A helical surface that sets charged side chains beside small nonpolar ones poses an awkward chemical problem: a binder must cover the nonpolar patches without stripping water from charges for which it offers no partner. The site studied here, on a DinB superfamily protein from Paenibacillus, was of this kind, and the binder was a 125-residue nanobody. All structures and binding effects described were computed, and however reasonable they seem, none was measured. Residues are numbered sequentially along each chain, not by an antibody scheme.

The target sequence was: MNDGQLDEFLLISKHRLVSHYQVKLLSCLQCTSPEMLWDQESEGENCIGSIVLHIIAHVDRNTKRLSNPDTRFNQGIETHFPNEPMSKLELIARVTESFEALGVAIDQSHSKNHSSMYDLYHLVEHTAYHSGQVIDRVQRHAVSICAARAE

The starting nanobody was: QVQLVESGGGLVQAGGSLRLACIASGRTDGINAMAWFRQAPGKEREFVAAINFSIDVLYYGESVKGRFTISRDNAKNTVYLQMNRLKPEDTAVYFCAARRRPAGSALTAESYAFWGQGTQVTVSS

In silico complex, binder last:
């Protein structure tokens, strides 16, 4: 892959994460009541808030990796869904901070190797999958409201 | 609960350099981010630069990108702003700001809870 193709990959990935999935997540959070945000609908199921915290943990990990490629991370992120209740406004603020930082890190990155491309591609997939979980959960409870705000 | 003191301001000729420092004291454990804002007379406060300690990201305003550098000294709870190739339009009071938890955009003054009193930077032509 040449430098022009790597630049296009970065631009597309940034658009999908920062301009598309962040917007969908924020719209869903605005449609979600504080009670619904941290409510487990069935035993063993992650609540909406925990899924969102899981998403931004992966976003933040990739931001750190882009900013400092030598950064090392603890294992276990794939199975860590924090149940750390907070206000809707605070969670929205965390989502906004995390995706803003990711966008800056992508713009400032000059390291375009296969390892960083693999990680960013995985982040797009990971964010899409878990965003789908959030959207589905919110749609089951507030279909018309979430659909009106997602665009 | 966090006190911020700026230093390093002064008068400098255009093209010159200054280094601002912001020393944080009090309950400084777990500071999420620190930032520099500036305000010229009759103008709104403008974002200059920030560092997010949790994610290790540096932010710059478009008007200072490439000329200013933000850095930190964790041992001294100090953030620096190295200002090079200064222009008359950089003349302002420079404020240090801090926040202990994520509070949205690092570029918006409203996301910062703690503020210093400011230090004057004057760039003569």
């Amino acid at each position: 892959m040449n430098d022009g193709q790597l630049d296009e990959f970065l631009l597309i990935s940034k658009h999908r994460l920062v301009s598309h999935y962040q917007v969908k997540l924020l719209s869903c959070l605005q449609c979600t009541s504080p009670e619904m945000l941290w409510d487990q609908e069935s035993e063993g199921e992650n609540c909406i808030g925990s899924i969102v915290l899981h998403i931004i943990a992966h976003v933040d990990r990739n931001t750190k990796r882009l900013s400092n490629p030598d950064t090392r991370f603890n294992q276990g992120i794939e199975t860590h869904f924090p149940n750390e209740p907070m206000s809707k406004l605070e969670l929205i603020a965390r989502v906004t901070e995390s995706f803003e930082a990711l966008g800056v890190a992508i713009d400032q990155s000059h390291s375009k190797n296969h390892s960083s491309m693999y990680d960013l591609y995985h982040l797009v997939e990971h964010t899409a999958y878990h965003s789908g979980q959030v959207i589905d959960r919110v749609q089951r409870h507030a279909v018309s409201i979430c659909a009106a705000r997602a665009e | 609960q966090v006190q911020l003191v700026e230093s390093g301001g002064g008068l400098v000729q255009a093209g010159g350099s200054l280094r601002l420092a912001c020393i944080a004291s009090g309950r400084t454990d777990g500071i999420n981010a620190m930032a520099w804002f500036r305000q010229a007379p009759g103008k709104e406060r403008e974002f200059v630069a920030a560092i997010n300690f949790s994610i290790d990201v540096l932010y710059y305003g478009e008007s200072v990108k490439g000329r200013f550098t933000i850095s930190r000294d964790n041992a001294k709870n100090t953030v620096y702003l190295q200002m090079n190739r200064l222009k008359p339009e950089d003349t302002a009071v420079y404020f240090c700001a801090a926040r202990r938890r994520p509070a949205g955009s690092a570029l918006t003054a409203e996301s910062y809870a703690f503020w210093g009193q400011g230090t004057q930077v004057t760039v003569s032509s």

In the starting model, the binder's Asn32 (CDR1) and Asn52 (CDR2) hydrogen-bonded to target Glu97, while CDR2 covered the patch around target Ala101 and Val104. CDR3 lay along the same helix, making polar contacts with target Glu97 and Glu100. Each trial mutated the best design so far, the incumbent, and was compared with it.

The first trial combined Ile55→Val in CDR2 with Arg99→Ser and Ser105→Leu in CDR3, and was expected to hurt binding. Ile55 had rested against target Asp60, Thr63, Lys64 and Ala101, Arg99 had formed a salt bridge with target Glu97, and Ser105 had hydrogen-bonded to target Glu100. The variant could not be placed reliably. Removing partners from both carboxylates may have been costly, but no mutation could be blamed individually.

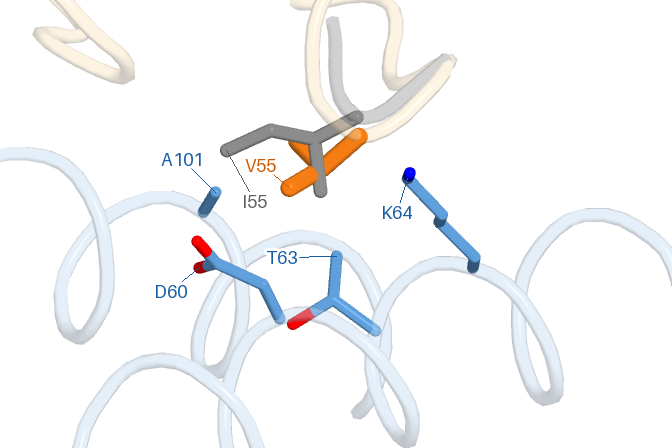
Ile55→Val overlaid on the earlier pose near target Asp60, Thr63, Lys64 and Ala101, with the old side chain gray, the new one orange and target residues blue. These views use one predicted model apiece and draw its polar contacts as dashes; the text counts only contacts that most of the models share.

Tyr59→Arg, Gly104→Asp and Ser105→Tyr together were also expected to hurt. The ring of Tyr59, in CDR2, had covered target Ala101 and Val104, and Gly104, in CDR3, had grazed target Ala93, Thr96 and Glu97. No dependable pose emerged, possibly because the mutations brought a charge to a nonpolar patch, an acid toward an acid, and a bulky ring to Ser105's place beside target Glu100.

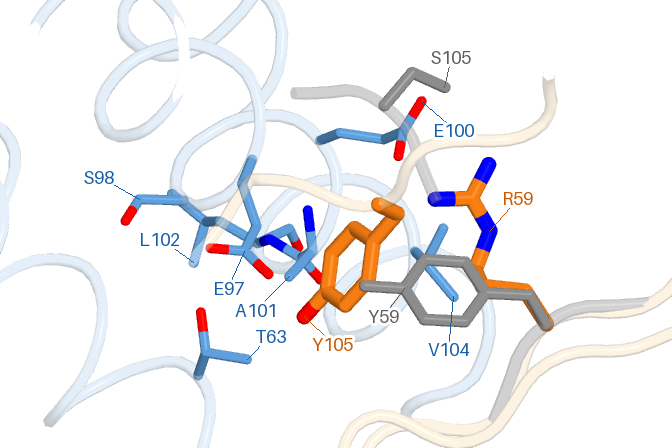
Tyr59→Arg and Ser105→Tyr overlaid on the earlier pose, with target Glu97, Glu100, Ala101 and Val104.

The third trial, Leu58→Val with Tyr59→Val, was expected to hurt, and its binding geometry was uncertain. Leu58 had hydrogen-bonded to target Gln108 through its backbone, which valine could in principle also do. Shortening Tyr59 offered the simpler explanation, since valine would reach less of target Ala101 and Val104.

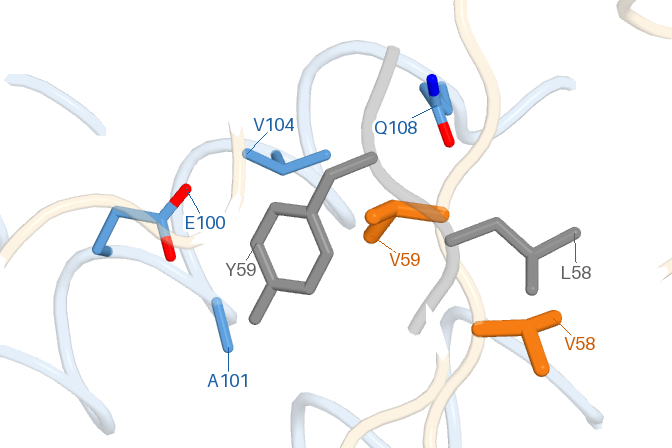
Tyr59→Val and Leu58→Val with target Glu100, Ala101, Val104 and Gln108.

Ala103→Trp, made alone in CDR3, was expected to hurt. The alanine had only brushed target Ala93, yet with tryptophan no convincing complex was found. This part of the loop may have had little room for a large side chain.

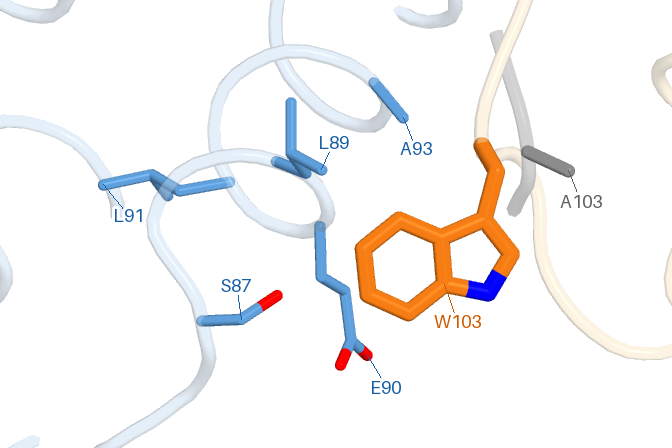
Ala103→Trp overlaid on the earlier pose near target Leu89, Glu90 and Ala93.

At the next position, Gly104→Tyr was likewise expected to hurt. Glycine's faint contacts with target Ala93, Thr96 and Glu97 gave way to an unresolved pose. Glycine permits tight approaches and backbone angles that other residues resist, and the loop may have depended on either.

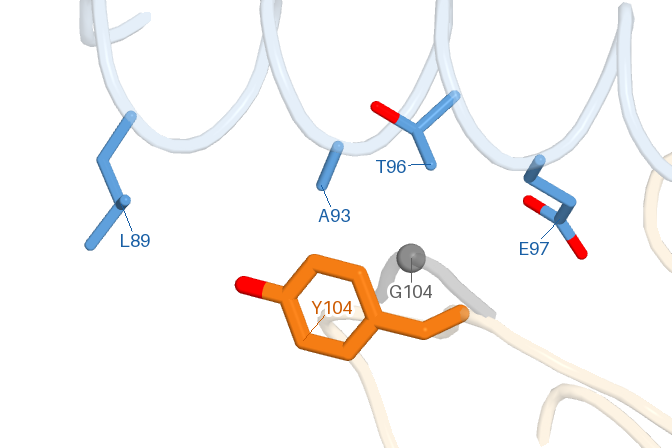
Gly104→Tyr with target Leu89, Ala93, Thr96 and Glu97.

The sixth trial introduced Arg101→Pro, Pro102→Tyr and Ser105→Thr, with an expected cost to binding. Arg101 had no persistent contact, Pro102 had leaned on target Arg94 and Glu97, and threonine retained a hydroxyl like the one Ser105 offered target Glu100. Shifting a proline along CDR3 may have reshaped the loop, but the variant's placement was too uncertain to tell.

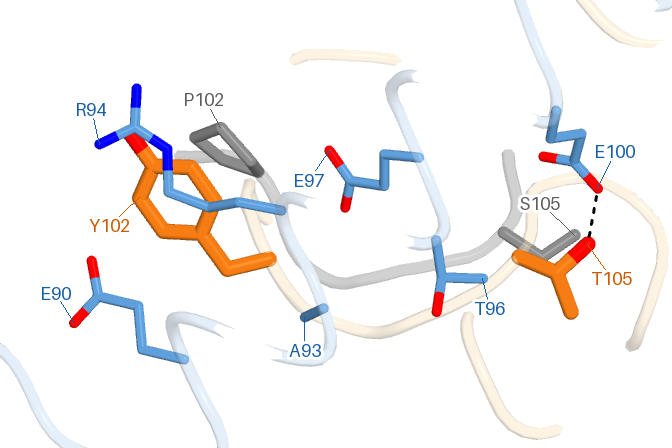
Pro102→Tyr and Ser105→Thr with target Ala93, Arg94, Glu97 and Glu100.

Leu107→Met, a single mutation in CDR3, was expected to help, and became the incumbent. Leucine had scarcely reached target Glu100, whereas methionine settled against it, probably because an unbranched, flexible chain could follow the glutamate's methylene groups. Elsewhere, the binder's Ile55 gained contact with target Glu97, and its Arg101 formed a salt bridge with target Glu90.

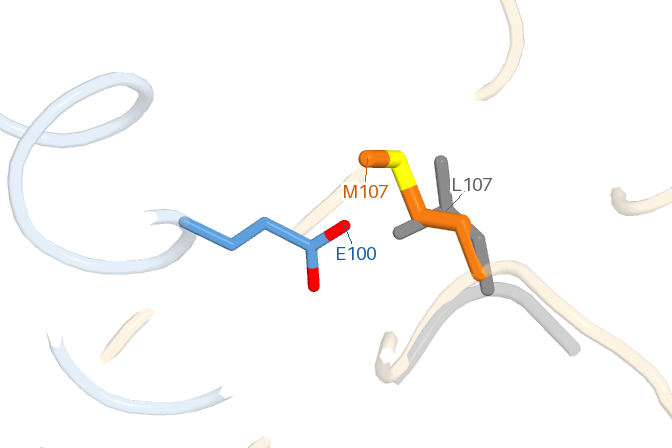
Leu107→Met beside target Glu100.

On this background, Tyr59→Ala, Pro102→Leu and Gly104→Ser were expected to hurt severely. Tyr59 had spanned target Glu100, Ala101 and Val104, Pro102 had met target Ala93, Arg94 and Glu97, and Gly104 had remained at the fringe. The variant found no settled position. Losing the ring and the glycine's freedom were both plausible causes.

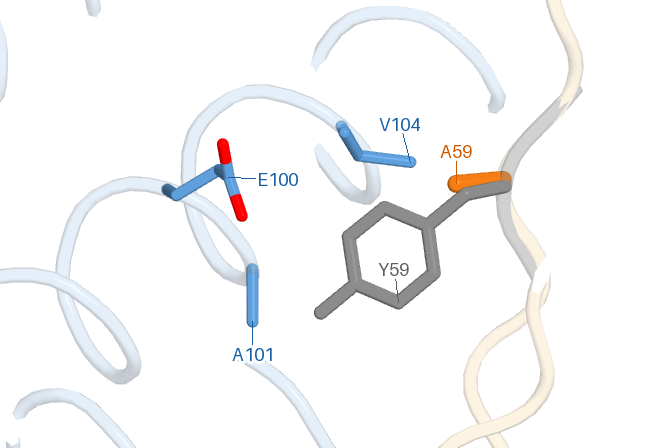
Tyr59→Ala overlaid on the earlier pose, with target Glu100, Ala101 and Val104.

The ninth trial made Asn52→Leu, Val57→Leu and Pro102→Val, and it too was expected to hurt badly, leaving no trustworthy pose. Val57, in CDR2, had contacted target Ala101 and Val104, and Pro102 the stretch from target Ala93 to Glu97. Leucine at 52 resembled asparagine in size but could not supply its hydrogen bond to target Glu97, a possible source of the loss.

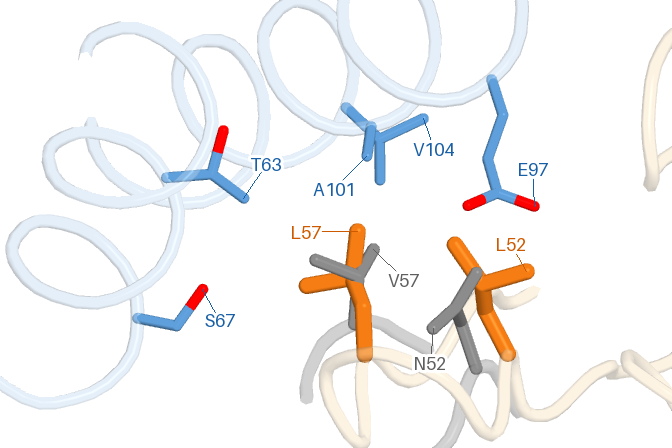
Val57→Leu and Asn52→Leu with target Glu97, Ala101 and Val104.

Pairing Asn52→Leu with Ser105→Glu was expected to hurt greatly as well. The original residues had hydrogen-bonded to target Glu97 and Glu100, respectively, and the variant could not be positioned with confidence. Neither new side chain was a suitable donor, and the added glutamate would probably have repelled target Glu100.

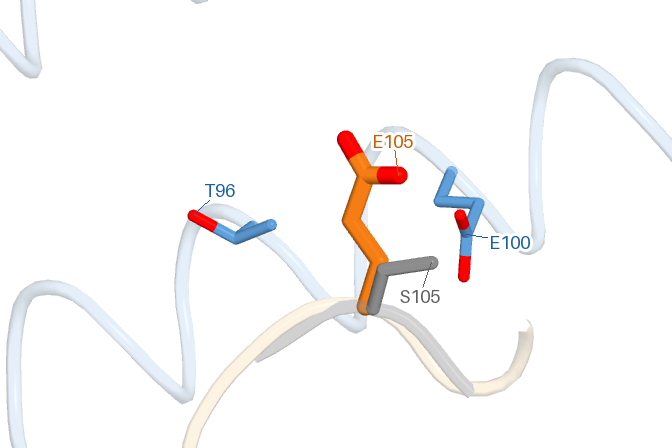
Ser105→Glu overlaid on the earlier pose near target Thr96 and Glu100.

Ile55→Val with Pro102→Val was expected to help, and both mutations were carried forward. Each position actually touched less: Val55 kept target Ala101 but lost Asp60, Thr63 and Glu97, while Val102 only skimmed target Ala93 and Thr96. However, the binder's Arg101 now lay along target Ala93 and Arg94 and formed a salt bridge with Glu97, as Arg99 lost its own. Removing the proline may have let the neighboring arginine move in, although the two mutations were not separated. Both had appeared in losing combinations, a warning against judging a mutation by its company.

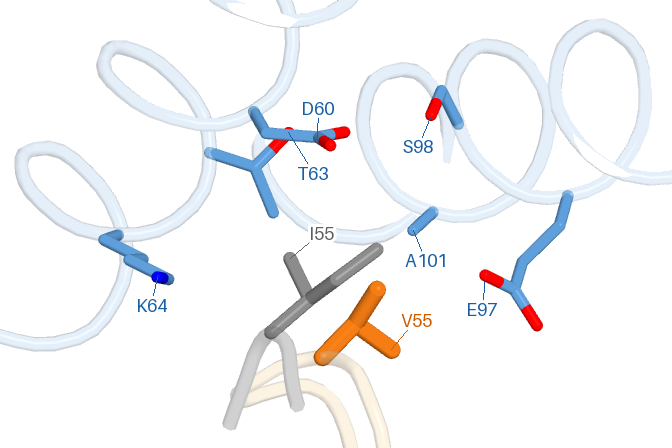
Ile55→Val with target Asp60, Thr63, Lys64, Glu97 and Ala101.

The twelfth trial, Val57→Phe with Met107→Leu and Thr108→Glu, was expected to hurt severely. It enlarged the residue facing target Ala101 and Val104, withdrew the methionine from target Glu100, and charged a CDR3 position that had no lasting contact. With no reliable pose, these effects could not be disentangled.

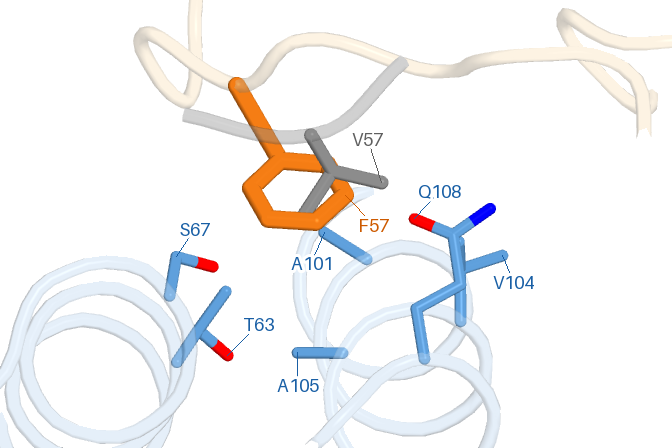
Val57→Phe with target Thr63, Ala101, Val104 and Ala105.

Val57→Phe and Met107→Leu, with Thr108 left intact, were still expected to hurt heavily, and the pose stayed undefined. The added glutamate was therefore not needed for the loss. Poorer contact with target Glu100, or a ring ill-fitted to target Ala101 and Val104, remained possible.

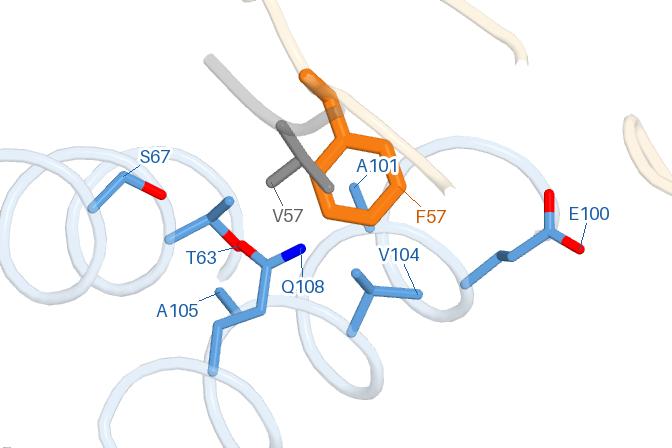
Val57→Phe overlaid on the earlier pose near target Glu100, Ala101 and Val104.

Val57→Phe with Thr108→Glu was also expected to hurt greatly. Met107 was retained, yet again no credible complex formed. Phenylalanine was common to all three of these variants, suggesting that in this background it could not take valine's place against target Ala101 and Val104.

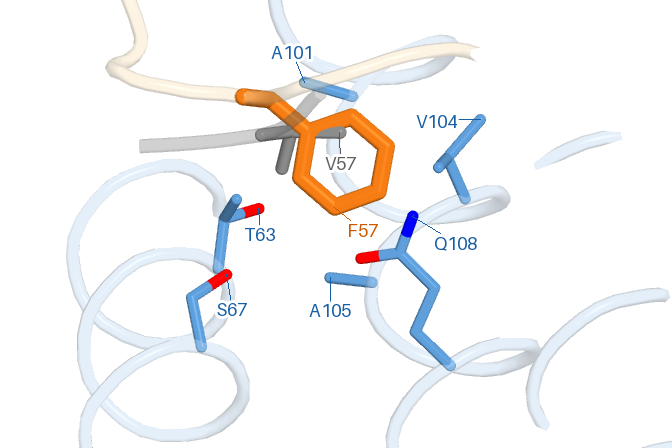
Val57→Phe overlaid on the earlier pose, with target Thr63, Ala101, Val104 and Ala105.

The fifteenth trial combined Val55→Ile, Val57→Phe and Thr108→Glu. It was expected to help greatly, and all three entered the incumbent. Position 55 exchanged its contact with target Ala101 for one with Glu97, while Phe57 kept target Ala101 and Val104 and extended to Thr63 and Ala105. Glu108 made no lasting contact, and the backbone bond from the binder's Leu58 to target Gln108 was lost.

Only the isoleucine distinguished this variant from the previous one, so a single methylene group reversed the predicted outcome. Ile55 may have seated CDR2 so that the ring could spread over the small nonpolar residues of the target. The contacts did not reveal what, if anything, the binder's Glu108 contributed.

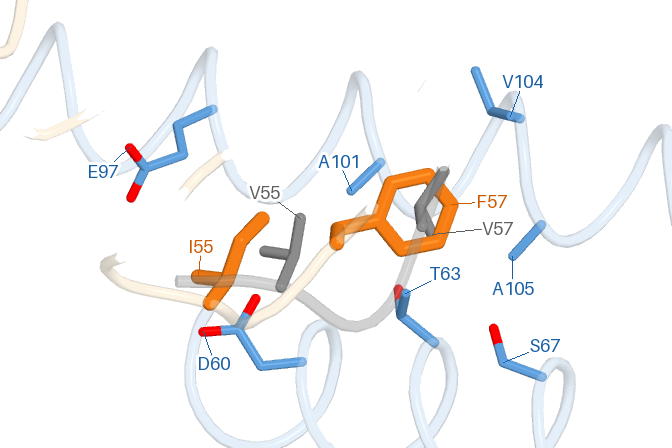
Val57→Phe and Val55→Ile with target Thr63, Glu97, Ala101, Val104 and Ala105.

Asn52→Leu, Val102→Thr and Ala103→Arg were then expected to hurt badly. Asn52 had both touched and hydrogen-bonded to target Glu97, Val102 had been marginal, and the backbone of Ala103 now bonded to target Thr96. The variant lacked a well-defined pose, perhaps because it lost the amide or because arginine, like tryptophan earlier, crowded position 103.

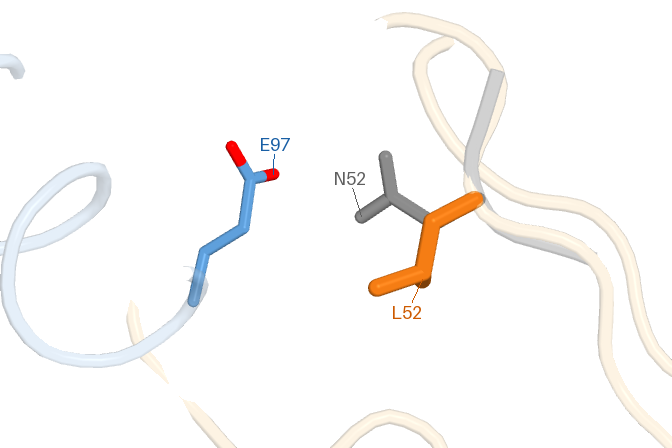
Asn52→Leu overlaid on the earlier pose beside target Glu97.

A large loss was also expected from Arg101→Lys, Ser105→Asn and Met107→Leu, which could not be placed securely. Arg101 had bridged target Glu90 and Glu97 while lying against Ala93 and Arg94, despite the latter's like charge. Lysine kept the charge but may have lacked the breadth of guanidinium. The other mutations altered the hydrogen bond and the packing at target Glu100, so the cause remained ambiguous.

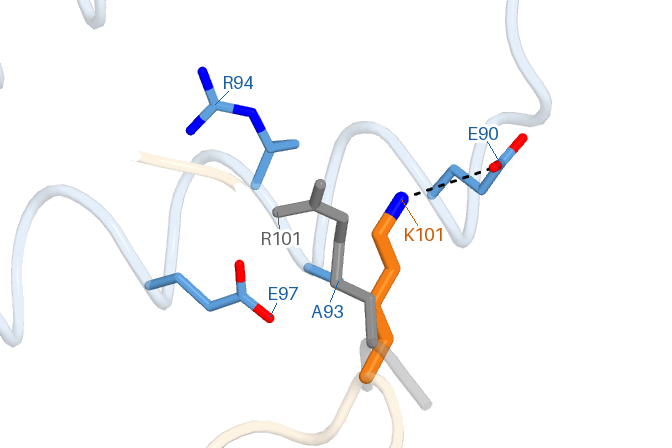
Arg101→Lys with target Glu90, Ala93, Arg94 and Glu97.

Tyr59→Val, Ala103→Lys and Ala106→His were expected to hurt severely, with no clear binding mode. Tyr59 had covered target Glu100 and Val104, while the backbones of Ala103 and Ala106 had bonded to target Thr96 and Glu100, respectively. Larger side chains may have hindered that close approach, just as the smaller one at 59 gave up surface.

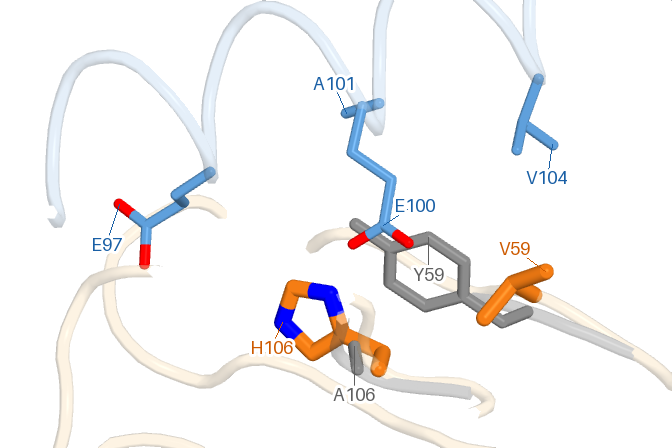
Tyr59→Val and Ala106→His overlaid on the earlier pose, with target Glu97, Glu100, Ala101 and Val104.

The best design was thus that of the fifteenth trial, differing from the start by Val57→Phe, Pro102→Val, Leu107→Met and Thr108→Glu. Its interface was modelled with confidence, and it was predicted to bind far better than the starting nanobody.

Its sequence was: QVQLVESGGGLVQAGGSLRLACIASGRTDGINAMAWFRQAPGKEREFVAAINFSIDFLYYGESVKGRFTISRDNAKNTVYLQMNRLKPEDTAVYFCAARRRVAGSAMEAESYAFWGQGTQVTVSS

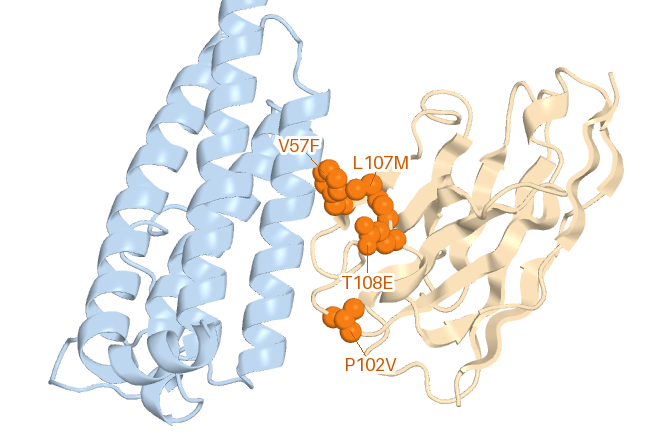
The final complex, with the target pale blue, the binder pale orange and side chains that differ from the start as orange spheres.

Overall, the predictions favored a binder that served the target's glutamates while covering the adjacent nonpolar patch. Asn32 and Asn52 supplied amides to target Glu97, and Arg101 linked that residue to target Glu90. Target Glu100 was met by the small hydroxyl side chain of Ser105, the backbone of Ala106 and the flexible chain of Met107. The patch around target Ala101 and Val104 suited aromatic rings at binder positions 57 and 59, although Phe57 was favored only alongside Ile55.

The predictions argued most directly against bulky residues at binder positions 103 and 104, and against leucine in place of methionine at 107. They also counselled, on the weaker evidence of combined mutations, against replacing Asn52 with a nonpolar residue, giving up the ring of Tyr59, or enlarging or charging Ser105.